Scientist: What makes this patch of ThiS, the bacterial sulfur carrier protein, awkward for a nanobody? I see greasy residues (A34, I41, V61, M63, V64) right beside two acids, E36 and E59, with R9 close by.

Colleague: That mixture is the problem. A binder has to cover the greasy surface while giving the charged and polar groups suitable partners. Everything we discuss, structures and outcomes alike, is computed by a structural model: plausible, but not verified by measurement.

Scientist: Here are the sequences, numbered straight along each chain, so the nanobody positions don't follow an antibody scheme.

Target, ThiS: MIALQVNGRRVELAGPTPLIAYLETLGVSPRAVAVEHNGVIIDRSHYEEAELDEGDVVEIVRMVGGG

Starting nanobody: EVQLQASGGGLVQAGGSLRLSCAASRSIENIIYRGWYRQAPGKQRELVASIFRSGSIDYPDSVKGRFAISRDNAENTVYLQMNSLKPEDTAVYYCNTVTSSLDDFWGQGTQVTVSS

Predicted starting complex, target first:
């Protein structure tokens, strides 16, 4: 079990989790979001390399083109 | 209920500058993200500036080096400084605020028109 913060809320995961896998559990396309991981905006080309772990602070926002 | 108001648009000649402001009708708590978007007629809305709670900022290549997002925490206001404006920057500009509870607030747009 790991605990982290996502969008200011405490989240528990079974263990270290690839960012892409986590986004899939949220039902969002990686191309449709902006992600800040521990104070660093992650370039979309690096999403596949990113992993969420204990104590992380993650902000995930949907980039809306219409609305 | 919170409303965002974007202002500061107008007509400007190419090479000129404008400063947009976005203010909320009342305080918004637990903001995690603010963004500026634009939409030209017949086109999709596109992002032009992002600022996260931590202060991290991002811009698309089309405006990088010309636009600057900033915020005033005391006034609960976000700004977009637009320099070296081009006719292709002509659009309605919108501001957006997202909270930790994923409430997503949008402002009324402000028209920016850049003449050659």
């Amino acid at each position: 079990m790991i605990a982290l913060q996502v969008n200011g809320r405490r989240v528990e995961l079974a263990g270290p989790t690839p960012l892409i896998a986590y986004l899939e559990t949220l039902g969002v396309s990686p191309r449709a979001v902006a992600v800040e991981h521990n104070g660093v905006i992650i370039d979309r080309s690096h999403y596949e390399e990113a992993e969420l772990d204990e104590g992380d602070v993650v902000e995930i926002v949907r980039m809306v083109g219409g609305g | 209920e919170v409303q965002l108001q974007a202002s500061g648009g107008g007509l400007v000649q190419a090479g000129g500058s404008l400063r947009l402001s976005c203010a909320a009708s009342r305080s918004i708590e637990n903001i995690i993200y603010r963004g500026w978007y634009r939409q030209a007629p017949g086109k999709q809305r596109e992002l032009v500036a992002s600022i996260f709670r931590s202060g991290s900022i991002d811009y698309p290549d089309s405006v990088k080096g010309r636009f600057a997002i900033s915020r005033d925490n005391a006034e609960n206001t976000v700004y977009l400084q637009m320099n070296s404006l081009k006719p292709e920057d002509t659009a309605v500009y919108y501001c957006n605020t997202v909270t930790s509870s994923l409430d997503d607030f949008w402002g009324q747009g402000t028209q920016v028109t850049v003449s050659s």

Colleague: In the starting model, binder residues I32, Y33 and V98 lie against the target's V61. F52 covers E36, I41, E59 and V61, R53 forms a salt bridge with E59, and S54 and S56 hydrogen-bond to E36. Framework residues Y37 and W106 sit on V64, and L47 on M63.

Scientist: Could you check whether L to P at position 102, in CDR3, gives ThiS a stronger partner than the starting design?

Colleague: Yes, a stronger partner is predicted, so P102 is carried forward. L102 only grazes N7 and I60, and P102 only grazes R9. The larger difference is nearby: the backbones of S100 and S101 now hydrogen-bond to R9, while I32 and V98 lose their packing on V61. Proline's stiffness may help the loop hold that arrangement.

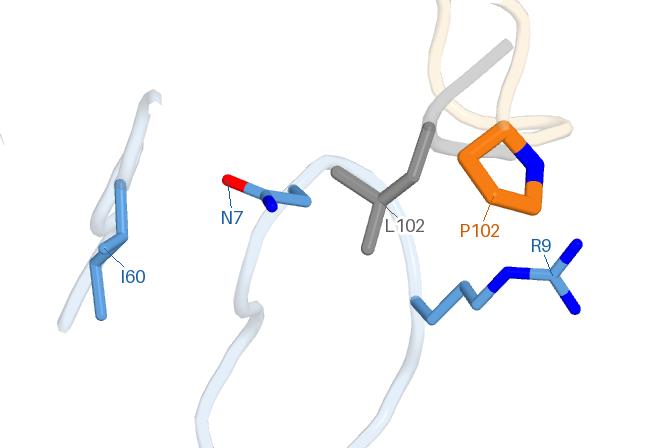
Close-up of L102P, with the old side chain in gray, the new one in orange and target residues N7, R9 and I60 in blue. In every panel, a dashed line is a polar contact in that particular model; the text follows the consensus of the predictions, so the two can differ.

Scientist: How does R to Y at position 53, in CDR2, change binding?

Colleague: It is predicted to erode it, so the parent sequence keeps R53. The arginine's salt bridge with the target's E59 disappears, and Y53 finds no lasting contact of its own. Tyrosine has no positive charge to offer that acid, which probably explains the loss.

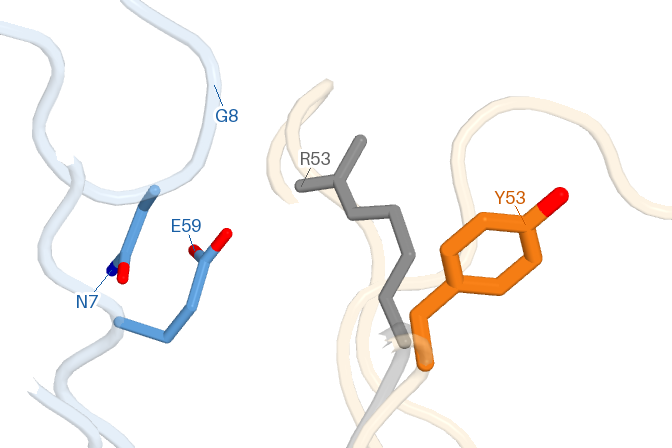
Close-up of R53Y, with target residues N7, G8 and E59.

Scientist: And what happens to binding if we put P at position 53 instead, R to P?

Colleague: It gets much weaker, by prediction, and R53 stays. The model can't place this variant reliably, so there are no new contacts to read. Proline is also uncharged, so the partner for E59 is presumably lost here too.

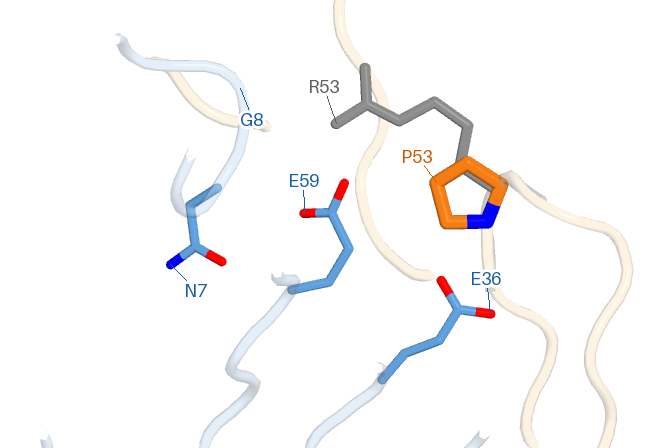
Close-up of R53P, with target residues N7, G8, E36 and E59.

Scientist: Would the I to N variant at position 32, in CDR1, hurt the binder's grip?

Colleague: Yes, the model expects a large loss, and I32 stays. In the parent sequence I32 packs against the target's N7 and E59. With N32 the complex has no dependable placement. A likely reason is that asparagine is polar and gives up isoleucine's greasy surface.

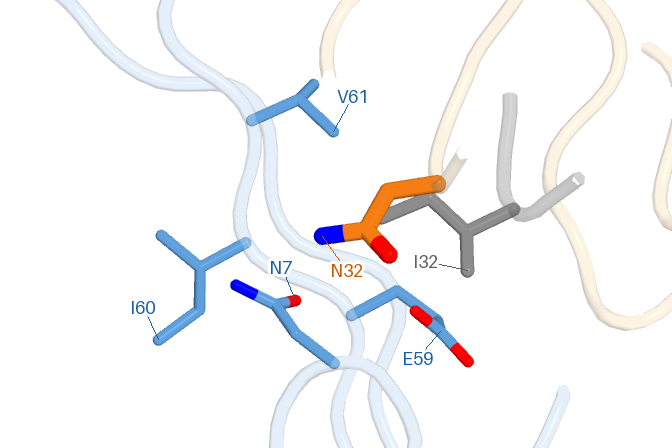
Close-up of I32N, with target residues N7, E59, I60 and V61.

Scientist: Next is a pair: Y to W at position 33 in CDR1, with S to G at position 100 in CDR3. How does that binder compare with the parent sequence?

Colleague: It is predicted to bind far better, and both changes are carried forward. W33 covers V61 and M63, as Y33 did, but with a larger aromatic surface. G100 gives up the backbone hydrogen bond to R9 and only brushes N7 and R9. Elsewhere, the side chains of N30 and Y37 gain hydrogen bonds to the backbones of N7 and V64, and I32 packs on V61 again. The extra aromatic area may help, but the pair doesn't show which change matters more.

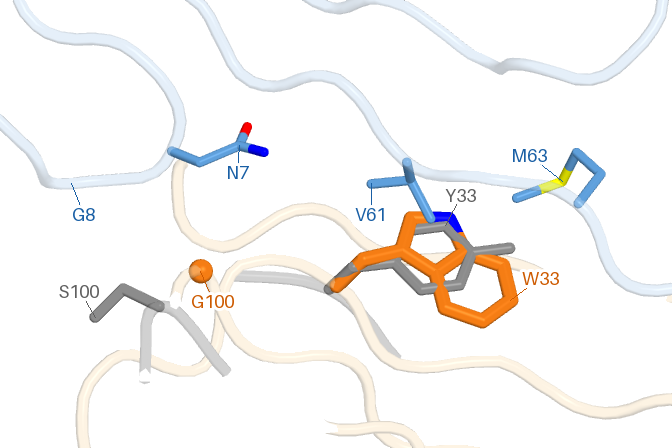
Close-up of Y33W and S100G, with target residues N7, G8, V61 and M63.

Scientist: I only have budget for variants that improve binding. Does W to G at position 33 with D to E at position 104, in CDR3, qualify?

Colleague: It doesn't; predicted binding drops sharply, so W33 and D104 stay. G33 hardly meets V61, whereas E104 gains packing on V64 and a hydrogen bond to its backbone. The whole pose shifts, and the hydrogen bonds from N30 and Y37 are lost. Removing the large aromatic side chain is a plausible cause, though the effect of E104 can't be separated out.

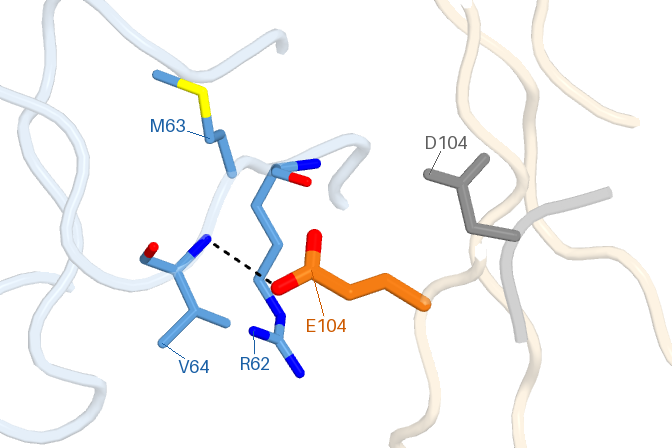
Close-up of D104E, from the variant that also carries W33G, with target residues R62, M63 and V64.

Scientist: Does I to H at position 32 make a stronger partner for ThiS?

Colleague: No, a much weaker one, according to the model, and I32 stays. H32 still packs on N7 and E59 and even hydrogen-bonds to both, but the packing on V61 goes, as does N30's hydrogen bond to N7. As with asparagine, a more polar side chain probably suits greasy V61 poorly.

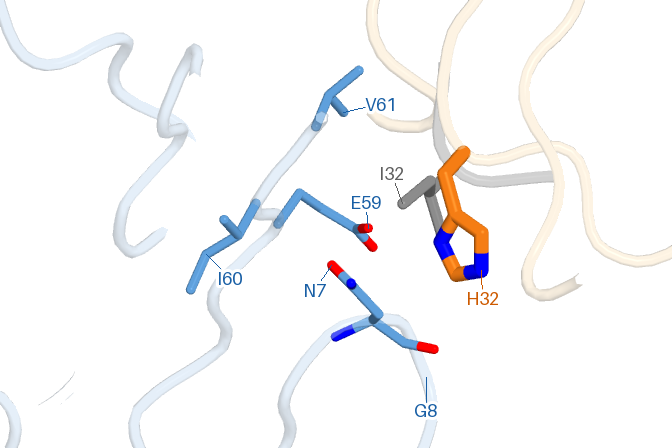
Close-up of I32H, with target residues N7, G8, E59, I60 and V61.

Scientist: How does W to T at position 33 change binding?

Colleague: It is predicted to erode it badly, so W33 stays. T33 just grazes V61 and leaves M63 uncovered. Y37's hydrogen bond to V64 and F52's packing on A34 vanish as well. Threonine is probably too small to replace the indole, and here the change stands alone.

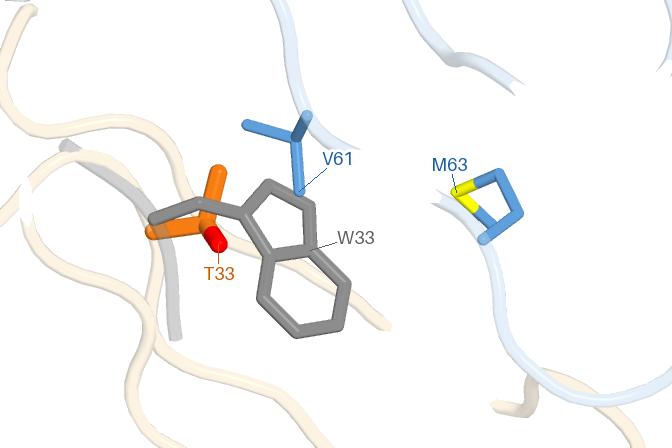
Close-up of W33T, with target residues V61 and M63.

Scientist: What happens to binding with D to L at position 104?

Colleague: It gets far weaker in the prediction, and D104 stays. That is puzzling, because D104 has no lasting target contact, while L104 packs on V64. The contacts don't explain the loss.

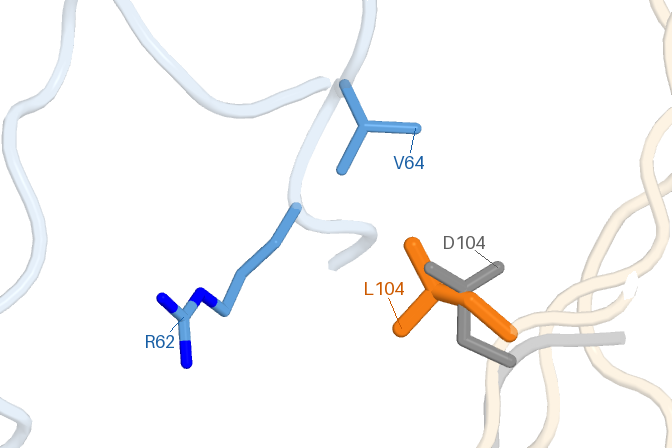
Close-up of D104L, with target residues R62 and V64.

Scientist: Would G to H at position 100 hurt the grip?

Colleague: Yes, a large loss is predicted, and G100 stays. Both residues merely skim N7 and R9, but with H100 the hydrogen bond from N30 to N7 disappears. The bulkier side chain may disturb its surroundings.

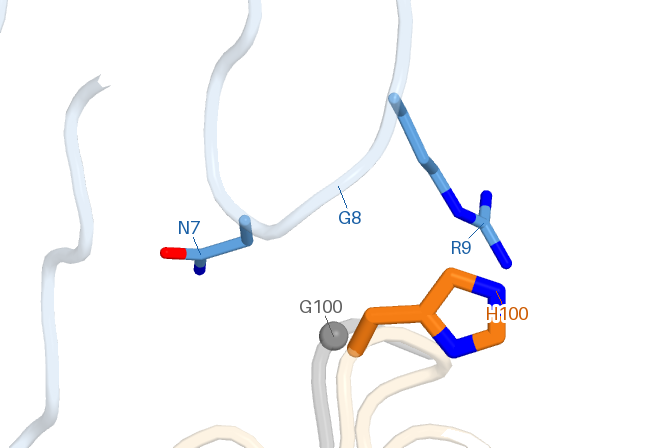
Close-up of G100H, with target residues N7, G8 and R9.

Scientist: How does I to V at position 57, in CDR2, compare with the parent sequence?

Colleague: It is predicted to bind comparably, so the parent sequence is unchanged. Either residue touches I41 only lightly, and F52 picks up some packing on V35. Valine is nearly as greasy as isoleucine and only slightly smaller, so a flat result seems reasonable.

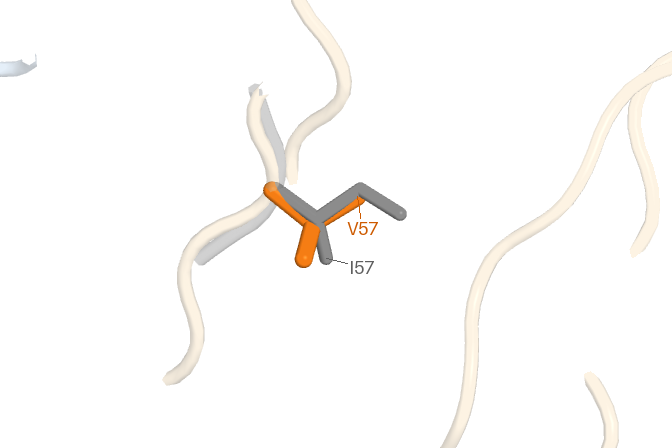
Close-up of I57V, with no target residue near enough to be drawn.

Scientist: Does F to T at position 52 with D to E at position 58, both in CDR2, qualify as an improvement?

Colleague: It doesn't; binding is predicted to fall steeply, and F52 and D58 stay. F52 packs on A34, E36, I41 and E59. T52 keeps E36 and I41, adding a hydrogen bond to E36, but loses the other two. E58 packs on I41, which D58 barely reaches. Losing the broad aromatic ring may be the main cost, but the two changes aren't separated.

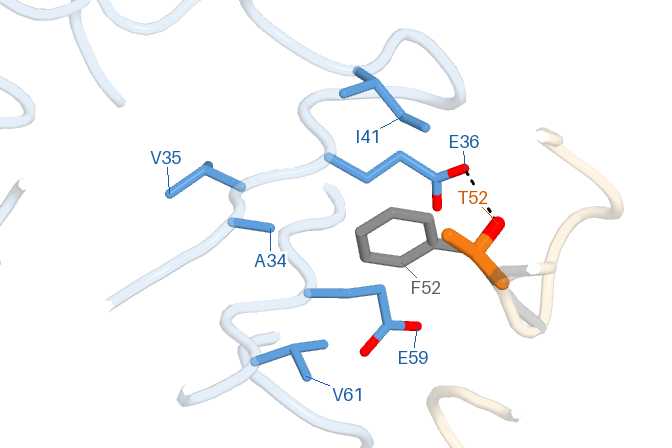
Close-up of F52T, from the variant that also carries D58E, with target residues A34, V35, E36, I41, E59 and V61.

Scientist: Could R to L at position 53 together with G to R at position 100 give a stronger partner?

Colleague: No, a far weaker one is predicted, so R53 and G100 stay. L53 makes no lasting contact, while R100 takes over a salt bridge with E59 and packs on N7 and G8. L47 gains M63, but I32 loses N7, and so does N30. The new arginine may be too bulky for its spot, though this pair can't say which change does the harm.

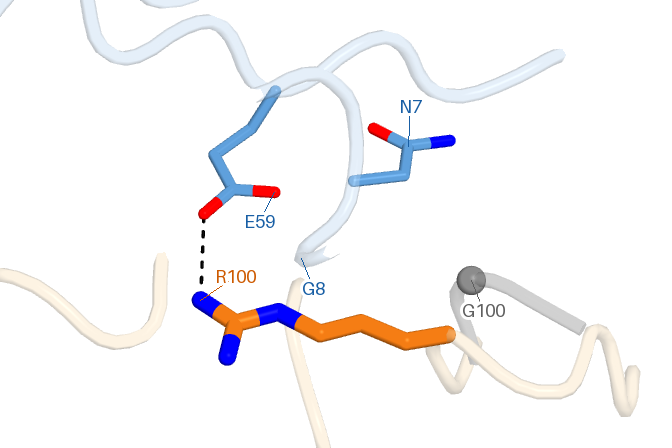
Close-up of G100R, from the variant that also carries R53L, with target residues N7, G8 and E59.

Scientist: How does S to D at position 54, in CDR2, affect binding?

Colleague: It is predicted to erode it severely, and S54 stays. The serine hydrogen-bonds to E36; for D54 the model gives no trustworthy placement. Aspartate would bring a negative charge towards an acid, so repulsion is the likely reason.

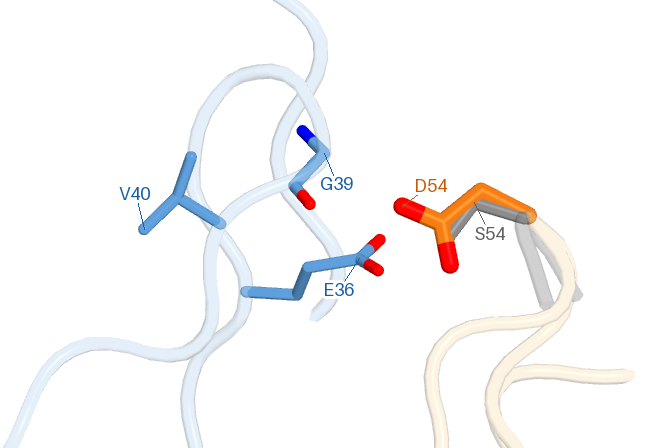
Close-up of S54D, laid onto the earlier design's pose, with target residues E36, G39 and V40.

Scientist: What happens with the same swap, S to D, at position 56?

Colleague: Binding is again predicted to be much weaker, and S56 stays. That serine hydrogen-bonds to E36 and to the backbone of G39, and packs on I41. The model can't settle on a placement for the variant, and repulsion from E36 is again a fair guess.

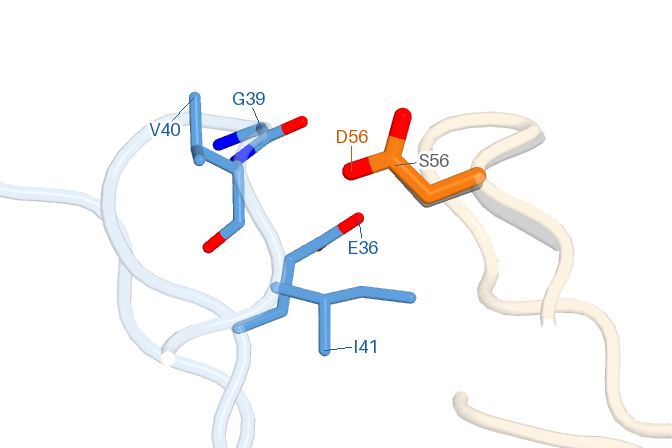
Close-up of S56D, laid onto the earlier design's pose, with target residues E36, G39, V40 and I41.

Scientist: Would G to R at position 100, on its own, weaken the grip?

Colleague: Yes, by a wide margin in the prediction, so G100 stays. Even with R53 in place, R100 forms a salt bridge with E59 and packs on N7 and G8. The contacts that N30 and I32 make with N7 are lost. So this change is harmful by itself, perhaps because its bulk displaces its neighbors.

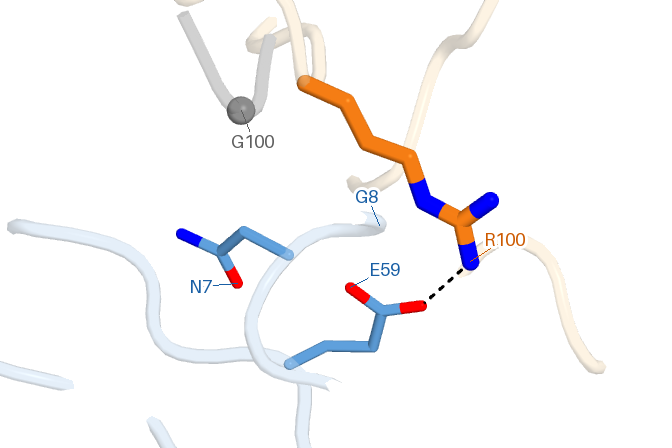
Close-up of G100R as a single change, with target residues N7, G8 and E59.

Scientist: How does F to H at position 52 with R to T at position 53 compare with the parent sequence?

Colleague: It is predicted to bind far worse, and F52 and R53 stay. The parent sequence's packing by F52 and salt bridge from R53 to E59 have no reliable replacement in the model. Threonine can't supply the lost charge, but the pair leaves the blame shared.

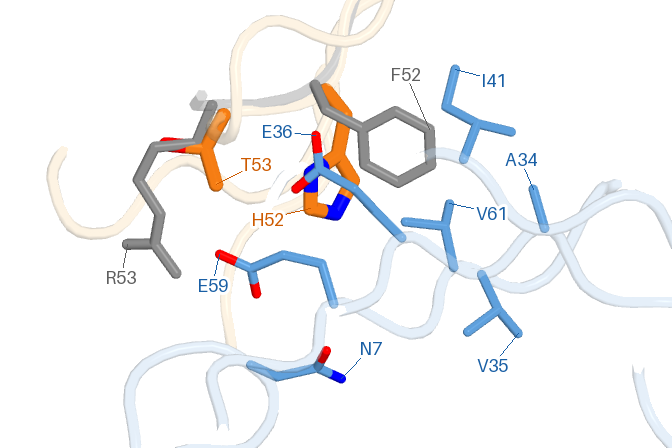
Close-up of F52H and R53T, laid onto the earlier design's pose, with target residues N7, A34, V35, E36, I41, E59 and V61.

Scientist: Does D to L at position 58 with D to L at position 104 qualify?

Colleague: It doesn't; a steep drop is predicted, and both aspartates stay. L58 grazes I41 just as D58 does, and L104 finds no lasting contact. W33 gains A34, but Y37 loses its hydrogen bond to V64. L104 alone is already predicted to be harmful, so the role of L58 remains unknown, and the contacts explain little.

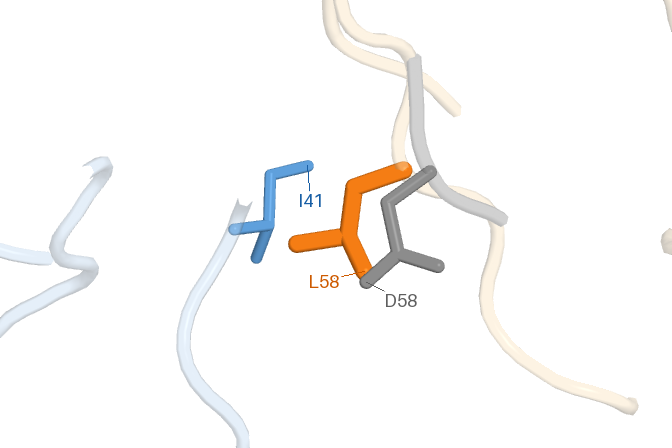
Close-up of D58L, from the variant that also carries D104L, with target residue I41.

Scientist: So which design comes out on top?

Colleague: The one carrying L102P, Y33W and S100G, predicted to bind far better than the starting nanobody.

Best design: EVQLQASGGGLVQAGGSLRLSCAASRSIENIIWRGWYRQAPGKQRELVASIFRSGSIDYPDSVKGRFAISRDNAENTVYLQMNSLKPEDTAVYYCNTVTGSPDDFWGQGTQVTVSS

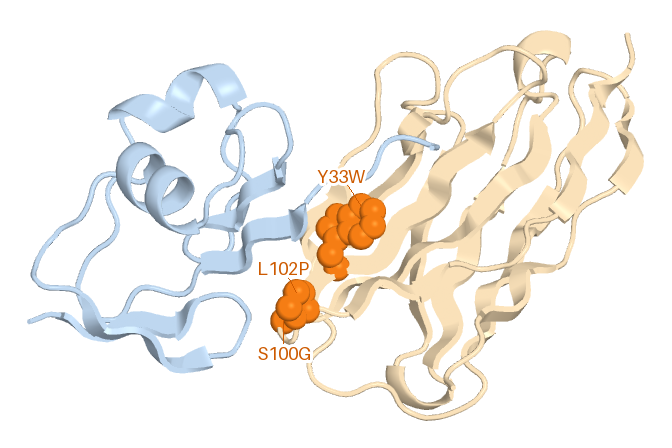
The whole final complex, with the target in pale blue, the binder in pale orange and the side chains that differ from the start as orange spheres.

Scientist: What does this target want from a binder, then?

Colleague: The predictions favor a greasy side chain at position 32 and a large aromatic at 33, covering V61 and, from 33, M63. They favor arginine at 53, opposite E59, since every replacement tried there scores worse, though two came with other changes. F52 looks valuable for its broad packing, but it was only ever changed alongside a neighbor. At 54 and 56, small neutral serines suit E36, and an added acid should be avoided.

Scientist: And CDR3?

Colleague: Keep position 100 small: histidine and arginine are both predicted to be costly, even though arginine gains a salt bridge. Proline at 102 is favored. Leave D104 alone, although the contacts don't say why leucine fails there. Position 57 tolerates valine. The broader lesson is that a new contact doesn't guarantee a better predicted binder if it disturbs the ones already in place.